Biochemist: The target is a DUF2591 domain-containing protein from Pseudomonas: MNDCELLDLAAKAAGIDLEENRHCPSGGIWIVDKKSGLDVIWSPLTNDGDAMRLATSLQLSILWFTNLQYVMVERRGFGENIGWTEDADRGGALRRAITVVAAQIGTTFP

The starting antibody Fv, numbered sequentially along each chain, is: VH: QVQLVQSGAEVKKPGASVKVSCKAFGYNVLALAIHWVRQAPGQGLEWVGWINLLTGDTNYAQKFQGRVTMTRDTSISTAYMELSRLRSDDTAVYYCARLEFRRQSLDIWGQGTMVTVSS VL: DIQMTQSPSSVSASVGDRVTIACRASESIDNYLNWYQQRPGKAPQLLIYAASNLHSGVPSRFSGSGSGTDFTLTINSLQPEDFATYYCQQYKSKRWTFGGGTKLEIK

Here is the predicted structure of the unmutated complex.
């Protein structure tokens, strides 16, 4: 599954309106911001704010296994483990785990 | 209710590869994580690794790193485990099992696939 | 990897007995431990998750206890269907490991 497919499913889980043509620029996907009505790029894979708001909206659980260098994200039987080798990569690991679990939840919608 | 059905028994020579399939049936099988566990005759259980059926993400036991490849086909809800450079001590029953992720436990198991490696 | 050591490797007991099986981890795994039962010729079945919680449909004569490195599985009033092999398994690490198993045999 490529990143665009992942983001499409994650947006579905979060109730986010996708831009009509579903363009996926590097690291993100175009959405329609409900408050402004404007098209914006939603980037939970690369943007901390987008990832945190996604995790919050879906009430995802985050468990750190720091000595074992991985993070676990889960919700209602869905989940993903993402490891890292460099401490600087921990943020990317968390954002990916959040997005994958959101996408798993998104598969339950029509 | 989820059910896991595995491919049939295989007989292989040393140095060959084997690919075992595990098809998932039931409610929302695309969100499943599948673990692979093997058991040599008369021996205990040995964890091989797992795959996320949606993303294809994998995690392998250190012993199998470099010899095992887990893949999936989302269109038919099927996980695969391929083990290469087979040796006689790879002779085992290979099980697939569903991860119930919240409890981190294997609550539904396939019937097992016997793989025999002999000269 | 986290090593799991089970003891004894086998035990003989009679119907009605109380049996205790031990599992030790090479480092602390908190309560991240499962127990499985495997009857001869069958796939394993989940018995206990998170050290002490019975899986759905598991009889109350089974119980699990422990945390950290030392864990036990106890069967009160052994029944004929309980003669099987029992495995502990840690999931603290993303690389899971099983204990070597304890075979419970009829005396």
């Amino acid at each position: 599954m490529n990143d665009c497919e992942l983001l499409d499913l994650a947006a579905k889980a979060a109730g986010i309106d996708l831009e009509e043509n579903r363009h996926c620029p590097s690291g993100g996907i175009w959405i329609v911001d409900k408050k402004s009505g404007l098209d914006v790029i939603w980037s939970p894979l690369t943007n901390d704010g987008d990832a945190m708001r996604l995790a919050t909206s879906l009430q995802l659980s985050i468990l750190w296994f720091t000595n074992l260098q991985y993070v676990m994200v889960e919700r209602r039987g869905f989940g993903e483990n993402i490891g890292w080798t460099e401490d600087a990569d921990r943020g990317g690991a968390l954002r990916r785990a959040i997005t994958v679990v959101a996408a798993q939840i998104g598969t339950t919608f029509p | 209710q989820v059910q896991l059905v595995q491919s049939g028994a295989e007989v292989k020579k040393p140095g060959a590869s084997v690919k075992v399939s595990c098809k998932a049936f039931g409610y929302n099988v695309l969100a499943l994580a599948i673990h692979w566990v093997r058991q040599a005759p008369g021996q205990g259980l040995e964890w091989v690794g797992w795959i996320n059926l949606l993303t294809g993400d994998t995690n392998y036991a250190q012993k199998f790193q470099g010899r095992v490849t887990m893949t999936r086909d989302t269109s038919i809800s099927t996980a695969y485990m391929e083990l290469s450079r087979l040796r006689s001590d790879d002779t085992a029953v290979y099980y697939c099992a569903r991860l119930e992720f919240r409890r981190q436990s294997l609550d539904i198991w396939g019937q097992g696939t016997m793989v025999t490696v002999s000269s | 990897d986290i090593q799991m050591t089970q003891s004894p490797s086998s035990v003989s007991a009679s119907v009605g007995d109380r049996v205790t099986i031990a599992c030790r981890a090479s480092e602390s795994i908190d309560n991240y431990l499962n127990w499985y039962q495997q009857r001869p010729g069958k796939a394993p079945q989940l018995l206990i998750y998170a050290a002490s919680n019975l899986h759905s449909g598991v009889p109350s004569r089974f119980s699990g206890s422990g945390s950290g490195t030392d864990f036990t599985l106890t069967i009160n009033s052994l029944q004929p269907e309980d003669f099987a092999t029992y495995y502990c398994q840690q999931y603290k690490s993303k690389r899971w490991t099983f204990g070597g198993g304890t075979k419970l045999e009829i005396k």

All structures and outcomes here are predictions from a structural model, unverified by experiment.

How does heavy L54F compare with the starting design?

Structural biologist: It probably outperforms it, and becomes our template, the best design so far. In CDR-H2, Leu54 lies against target Met1 and the helical residues Ala103, Gln104 and Thr107. Phenylalanine keeps these and adds Val100, suggesting that its ring fills the site better. The pose also shifts, trading several contacts and giving heavy Thr55 a backbone hydrogen bond with target Met1.

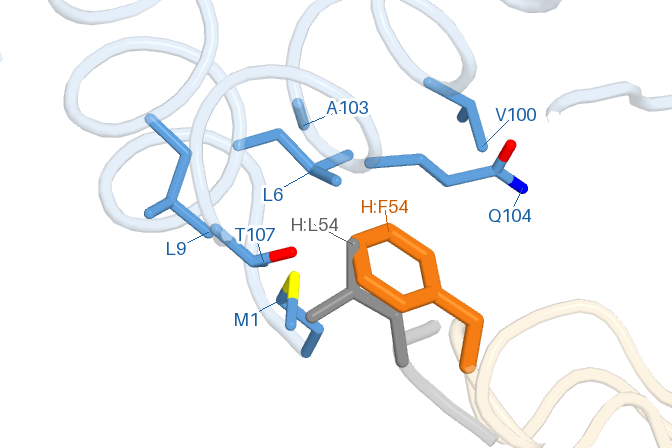
Heavy L54F near target Met1, Val100 and Gln104, with the old side chain gray, the new one orange and target residues blue. Dashes in these pictures mark polar contacts in a single prediction; the text counts only contacts that most of the models share.

Biochemist: What happens to affinity with heavy F101R?

Structural biologist: Predicted affinity rises sharply, and the mutation joins the template. In CDR-H3, Phe101 rests on target strand residues Met72, Glu74, Gly79, Glu80 and Asn81. Arginine retains all but Glu74 and forms a salt bridge with Glu80. This acidic surface seems to suit a side chain that can both pack and supply positive charge.

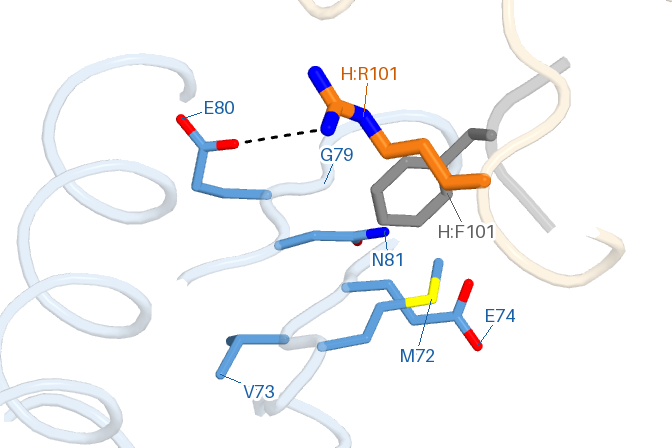
Heavy F101R near target Met72, Glu74 and Glu80.

Biochemist: Would ordering heavy R101W give me a better binder?

Structural biologist: No, a much worse one is predicted. Tryptophan cannot replace arginine's salt bridge to target Glu80, and its rigid bulk may fit poorly. No reliable binding pose emerges, so its own contacts are unknown.

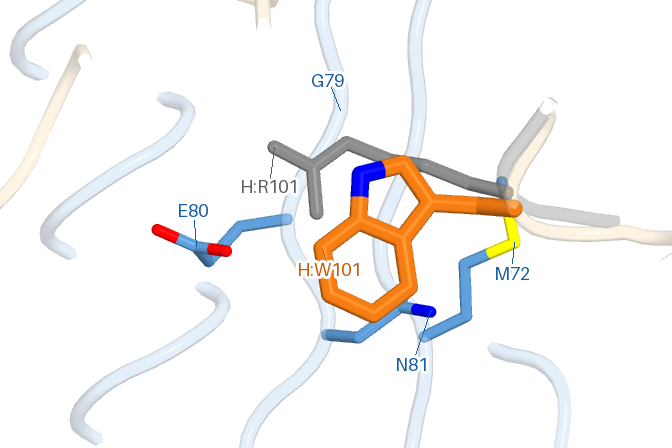
Heavy R101W laid onto the template's pose, near target Met72 and Glu80.

Biochemist: Your verdict on light Y32F?

Structural biologist: Neutral in the model, so tyrosine stays. Either ring at this CDR-L1 position meets target Asn67 and Leu68 on a helix, suggesting that the hydroxyl is dispensable. Heavy Arg101 gains a hydrogen bond to target Asn81, without evident benefit.

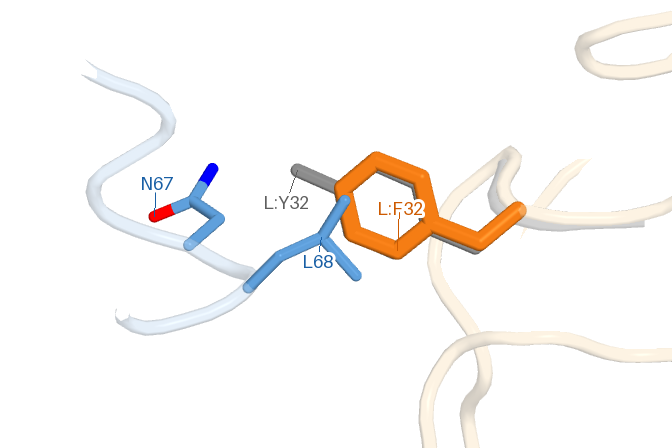
Light Y32F beside target Asn67 and Leu68.

Biochemist: Does heavy N28Y weaken binding?

Structural biologist: No, binding is predicted to strengthen, and the template takes it on. In CDR-H1, Asn28 touches target loop residue Gly77 and neighboring Phe78, and hydrogen-bonds to the Arg76 backbone. Tyrosine gives up that bond but keeps both packing partners. An aromatic ring against Phe78 plausibly more than repays the loss.

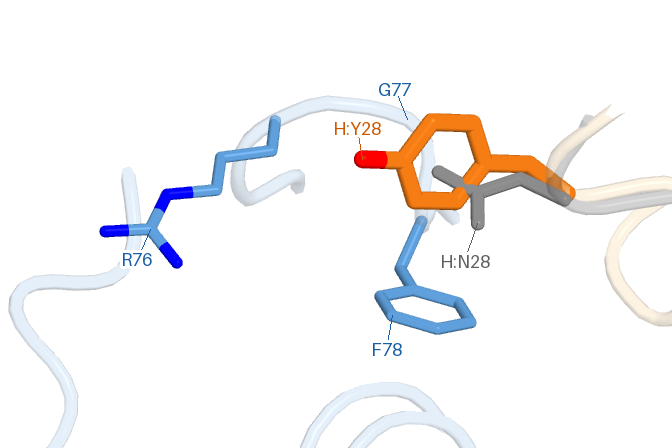
Heavy N28Y beside target Arg76, Gly77 and Phe78.

Biochemist: How does heavy L30D fare against the template?

Structural biologist: It probably underperforms by a wide margin. Leu30 in CDR-H1 only grazes target Thr107, and aspartate makes no consistent contact, so the contacts hardly explain such a drop. Perhaps leucine supports the loop's shape, or negative charge is unwelcome here.

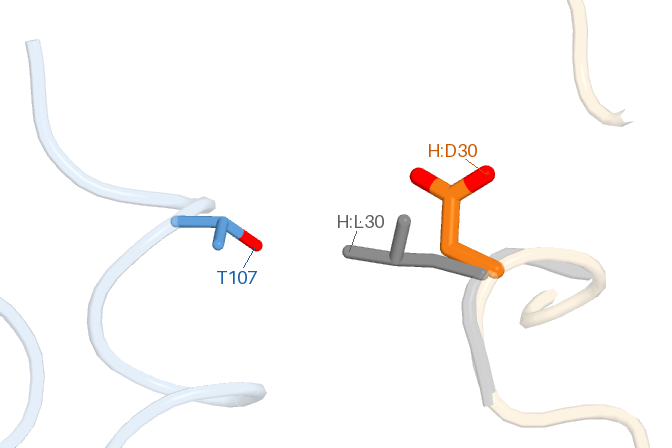
Heavy L30D with target Thr107.

Biochemist: What does heavy R101Y do to affinity?

Structural biologist: Computed affinity falls steeply. Tyrosine still meets target Met72 and Gly79, but loses Glu80 and Asn81, salt bridge included. Elsewhere, light Lys92 picks up target Leu68 while heavy Tyr28 loses target Gly77. A neutral ring again seems a poor substitute for arginine.

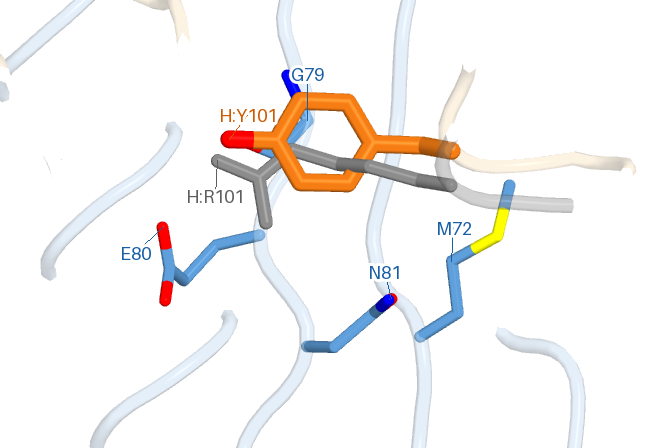
Heavy R101Y near target Met72, Gly79, Glu80 and Asn81.

Biochemist: Would heavy Y28D be a better binder to order?

Structural biologist: No, it is expected to be worse. Aspartate keeps target Gly77 but loses Phe78, as does heavy Ala31. A small, charged side chain is presumably a poor partner for that hydrophobic ring.

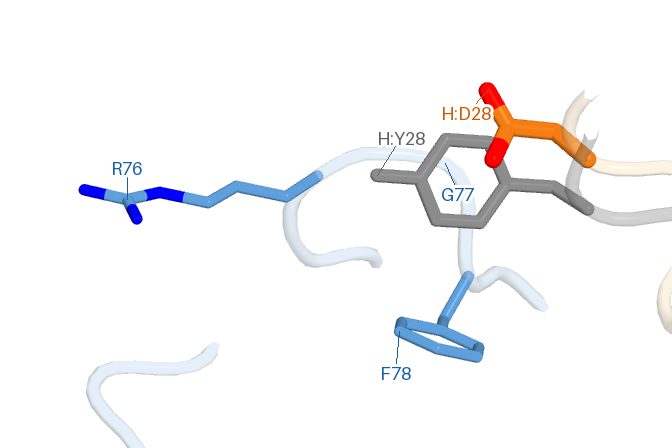
Heavy Y28D beside target Gly77 and Phe78.

Biochemist: What is the verdict on heavy Q104I?

Structural biologist: Detrimental, by prediction. This CDR-H3 residue switches from target Tyr70 to Phe65, and heavy Arg101 gains a backbone hydrogen bond with target Asn81. Those contacts don't readily explain the decline, but added hydrophobicity alone is apparently no advantage here.

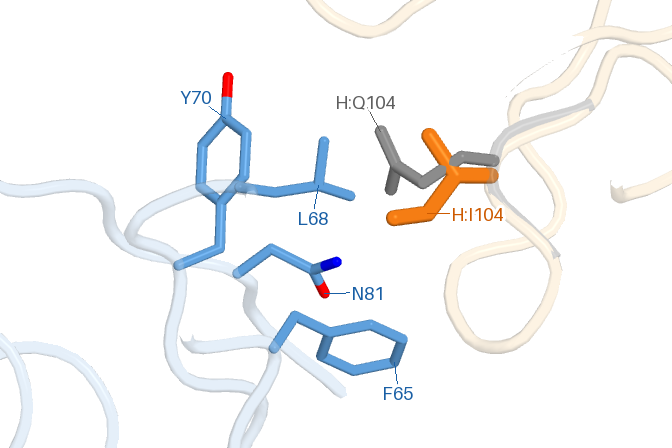
Heavy Q104I near target Phe65 and Tyr70.

Biochemist: Does heavy F54V make a weaker binder?

Structural biologist: Yes, far weaker in the model, which finds no dependable pose. Short, branched valine probably cannot span the site that phenylalanine covers between target Met1 and the helix bearing Val100 and Thr107.

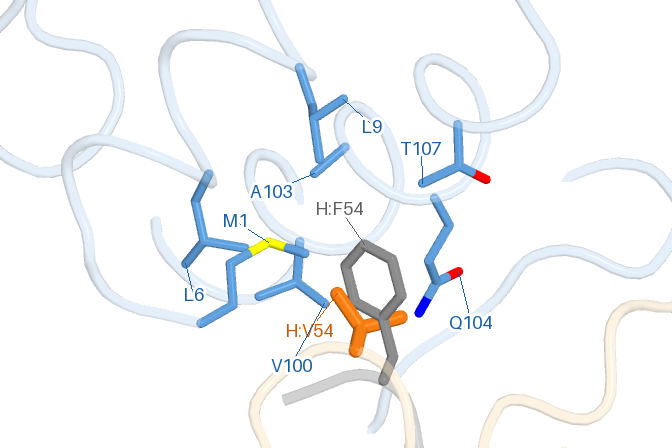
Heavy F54V near target Met1, Val100 and Thr107.

Biochemist: How does heavy F54E measure up to the template?

Structural biologist: It probably does far worse, and again the pose is uncertain. I infer that a carboxylate pays heavily to shed water beside target Met1, Val100 and Ala103, whose side chains offer it no compensating charge.

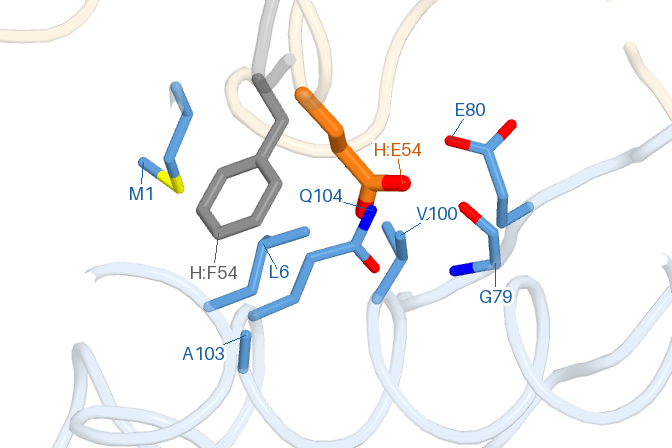
Heavy F54E laid onto the template's pose, near target Met1, Val100 and Ala103.

Biochemist: What happens to affinity with heavy F54L?

Structural biologist: It is predicted to drop sharply. The original leucine holds target Met1, Ala103 and Gln104 but loses Val100 and Thr107, and a new contact between heavy Ala31 and target Gln104 doesn't rescue it. As in the first round, the ring's reach seems to matter, and the gap is larger in this template.

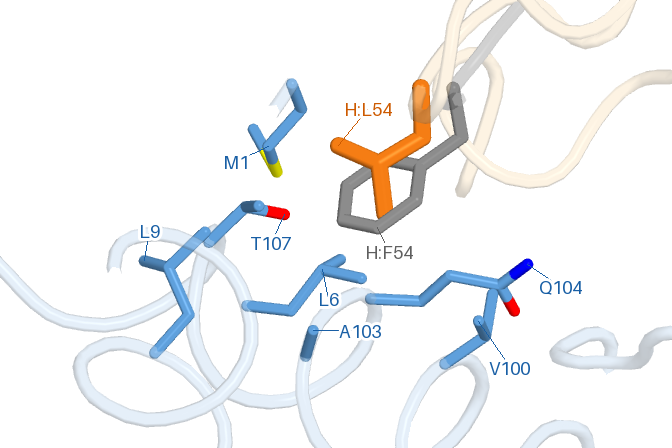
Heavy F54L near target Met1, Val100, Gln104 and Thr107.

Biochemist: Would light Y32Q give me a better binder?

Structural biologist: No, the prediction is much worse. Glutamine stays against target Leu68 but loses tyrosine's contact with Asn67. Since phenylalanine is tolerated, the flat aromatic face is probably what counts.

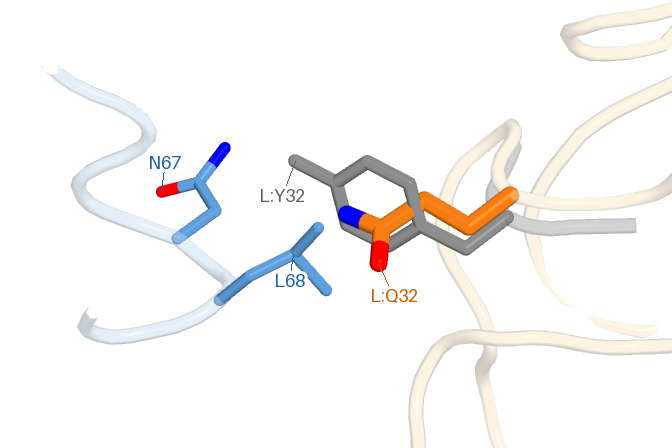
Light Y32Q beside target Asn67 and Leu68.

Biochemist: And the verdict on light Y32R?

Structural biologist: Strongly detrimental, as modelled. Yet arginine keeps target Asn67 and Leu68 and adds a hydrogen bond to the Asn67 backbone, while heavy Tyr28 gains target Arg76. The contacts don't account for the loss, though a flexible, charged chain may cover leucine less well than a ring does.

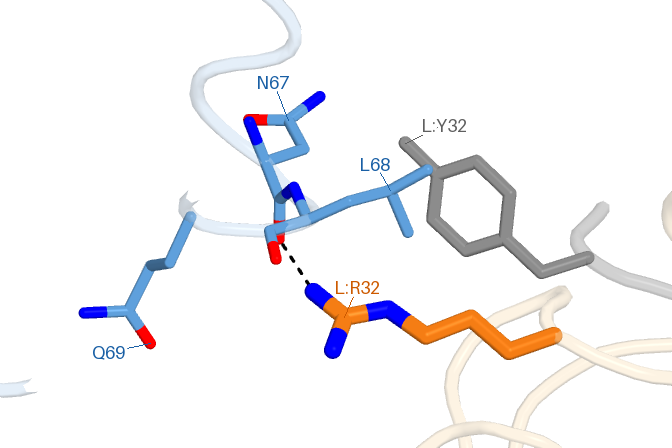
Light Y32R beside target Asn67, Leu68 and Gln69.

Biochemist: Is binding weaker with heavy R101G?

Structural biologist: Yes, it is predicted to be much weaker, with no trustworthy pose. Glycine removes the side chain that lies across the target strands and pairs with Glu80, and it may also loosen CDR-H3.

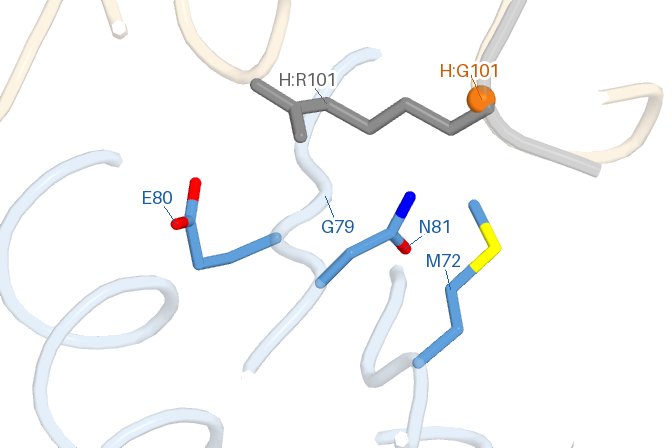
Heavy R101G near target Met72, Glu80 and Asn81.

Biochemist: How does heavy A31K compare with the template?

Structural biologist: It probably underperforms badly. Ala31 in CDR-H1 touches only target Phe78, and lysine adds Gly77 and Gly79. However, heavy Tyr28 loses target Phe78 and heavy Arg101 loses target Gly79, so the longer side chain seems to crowd out useful neighbors.

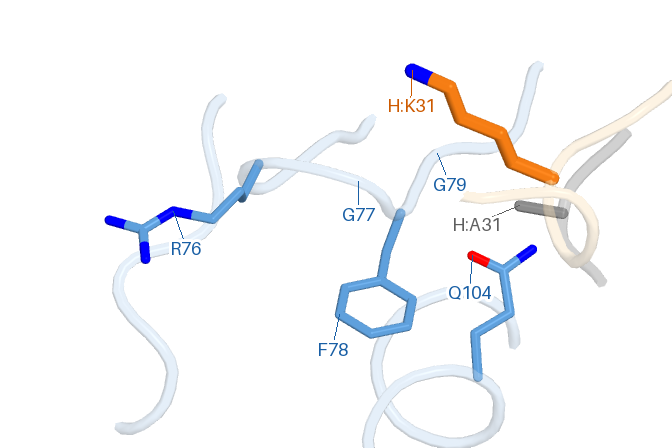
Heavy A31K beside target Gly77, Phe78 and Gly79.

Biochemist: How does affinity respond to heavy N52K?

Structural biologist: Predicted affinity rises, and this mutation enters the template. Asn52 in CDR-H2 hydrogen-bonds to target Glu80. Lysine lies against that glutamate, forms a salt bridge with it, and hydrogen-bonds to the target's Asn81 backbone. Heavy Arg101 moves its salt bridge from target Glu80 to Glu74, so the gain may come from the two positive residues each engaging a separate glutamate.

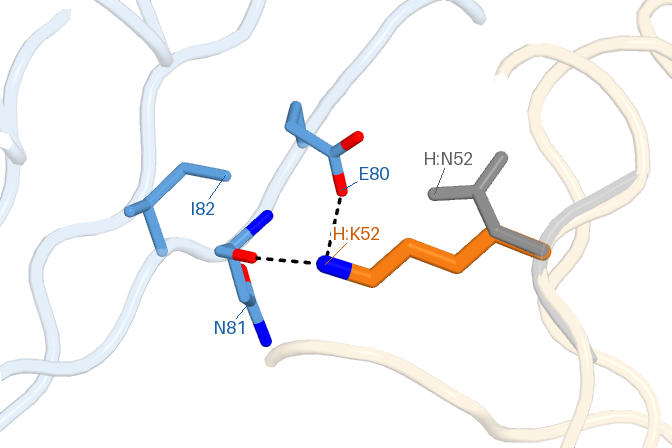
Heavy N52K beside target Glu80, Asn81 and Ile82.

Biochemist: Would ordering heavy F54W improve on that?

Structural biologist: No, expect a much worse binder. Tryptophan keeps target Met1, Gln104 and Thr107 and reaches Leu9, but loses Val100 and Ala103. Heavy Thr55 loses its backbone bond with target Met1 and its contact with Val100, and heavy Arg101 loses its bridge to target Glu74. The larger ring appears to overfill the site and disturb the wider interface.

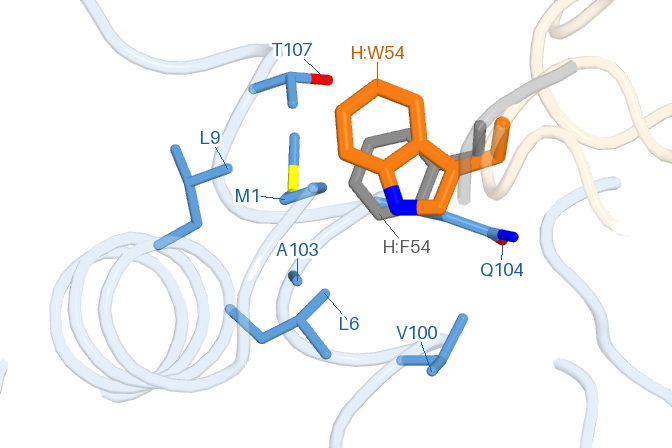
Heavy F54W near target Met1, Leu9, Val100 and Ala103.

Biochemist: Which design comes out best overall?

Structural biologist: The one carrying heavy N28Y/N52K/L54F/F101R, with the light chain unchanged. It is predicted to be far better than the start, and its interface is modelled with confidence. Its sequence is: VH: QVQLVQSGAEVKKPGASVKVSCKAFGYYVLALAIHWVRQAPGQGLEWVGWIKLFTGDTNYAQKFQGRVTMTRDTSISTAYMELSRLRSDDTAVYYCARLERRRQSLDIWGQGTMVTVSS VL: DIQMTQSPSSVSASVGDRVTIACRASESIDNYLNWYQQRPGKAPQLLIYAASNLHSGVPSRFSGSGSGTDFTLTINSLQPEDFATYYCQQYKSKRWTFGGGTKLEIK

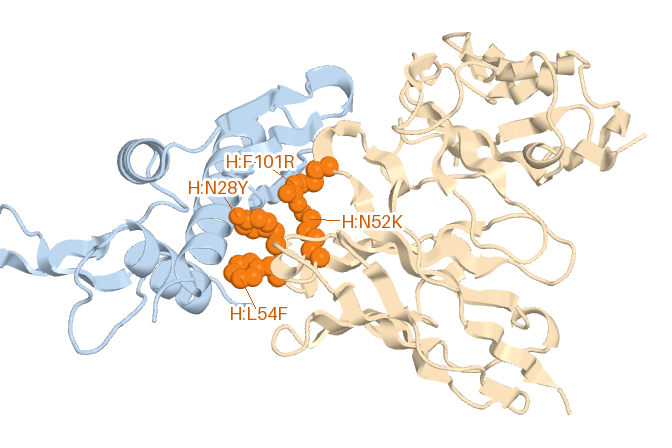
The whole final complex, with the target pale blue, the binder pale orange and side chains that differ from the start as orange spheres.

Biochemist: So what does this target want from a binder?

Structural biologist: The predictions favor long, positive side chains over its acidic strands: heavy Lys52 at target Glu80, and heavy Arg101 and the unmutated Arg102 at target Glu74, both arginines also lying against Met72.

They also favor aromatic rings at three sites. Heavy Phe54 fits between target Met1 and the Val100 helix, with heavy Thr55 bonding to the target backbone alongside. Heavy Tyr28 covers target Phe78, with a small heavy Ala31 nearby. Light position 32 takes tyrosine or phenylalanine against target Asn67 and Leu68. Heavy Gln104 meets target Tyr70, and two untested positions complete the interface: light Tyr91 on target Leu68, and light Lys94 bonding to the backbone of target Trp84.

On the heavy chain, the predictions argue against smaller, larger or acidic replacements for Phe54, aromatics or glycine at 101, aspartate at 28 or 30, lysine at 31 and isoleucine at 104. On the light chain, they argue against giving up the ring at 32, even for an extra hydrogen bond.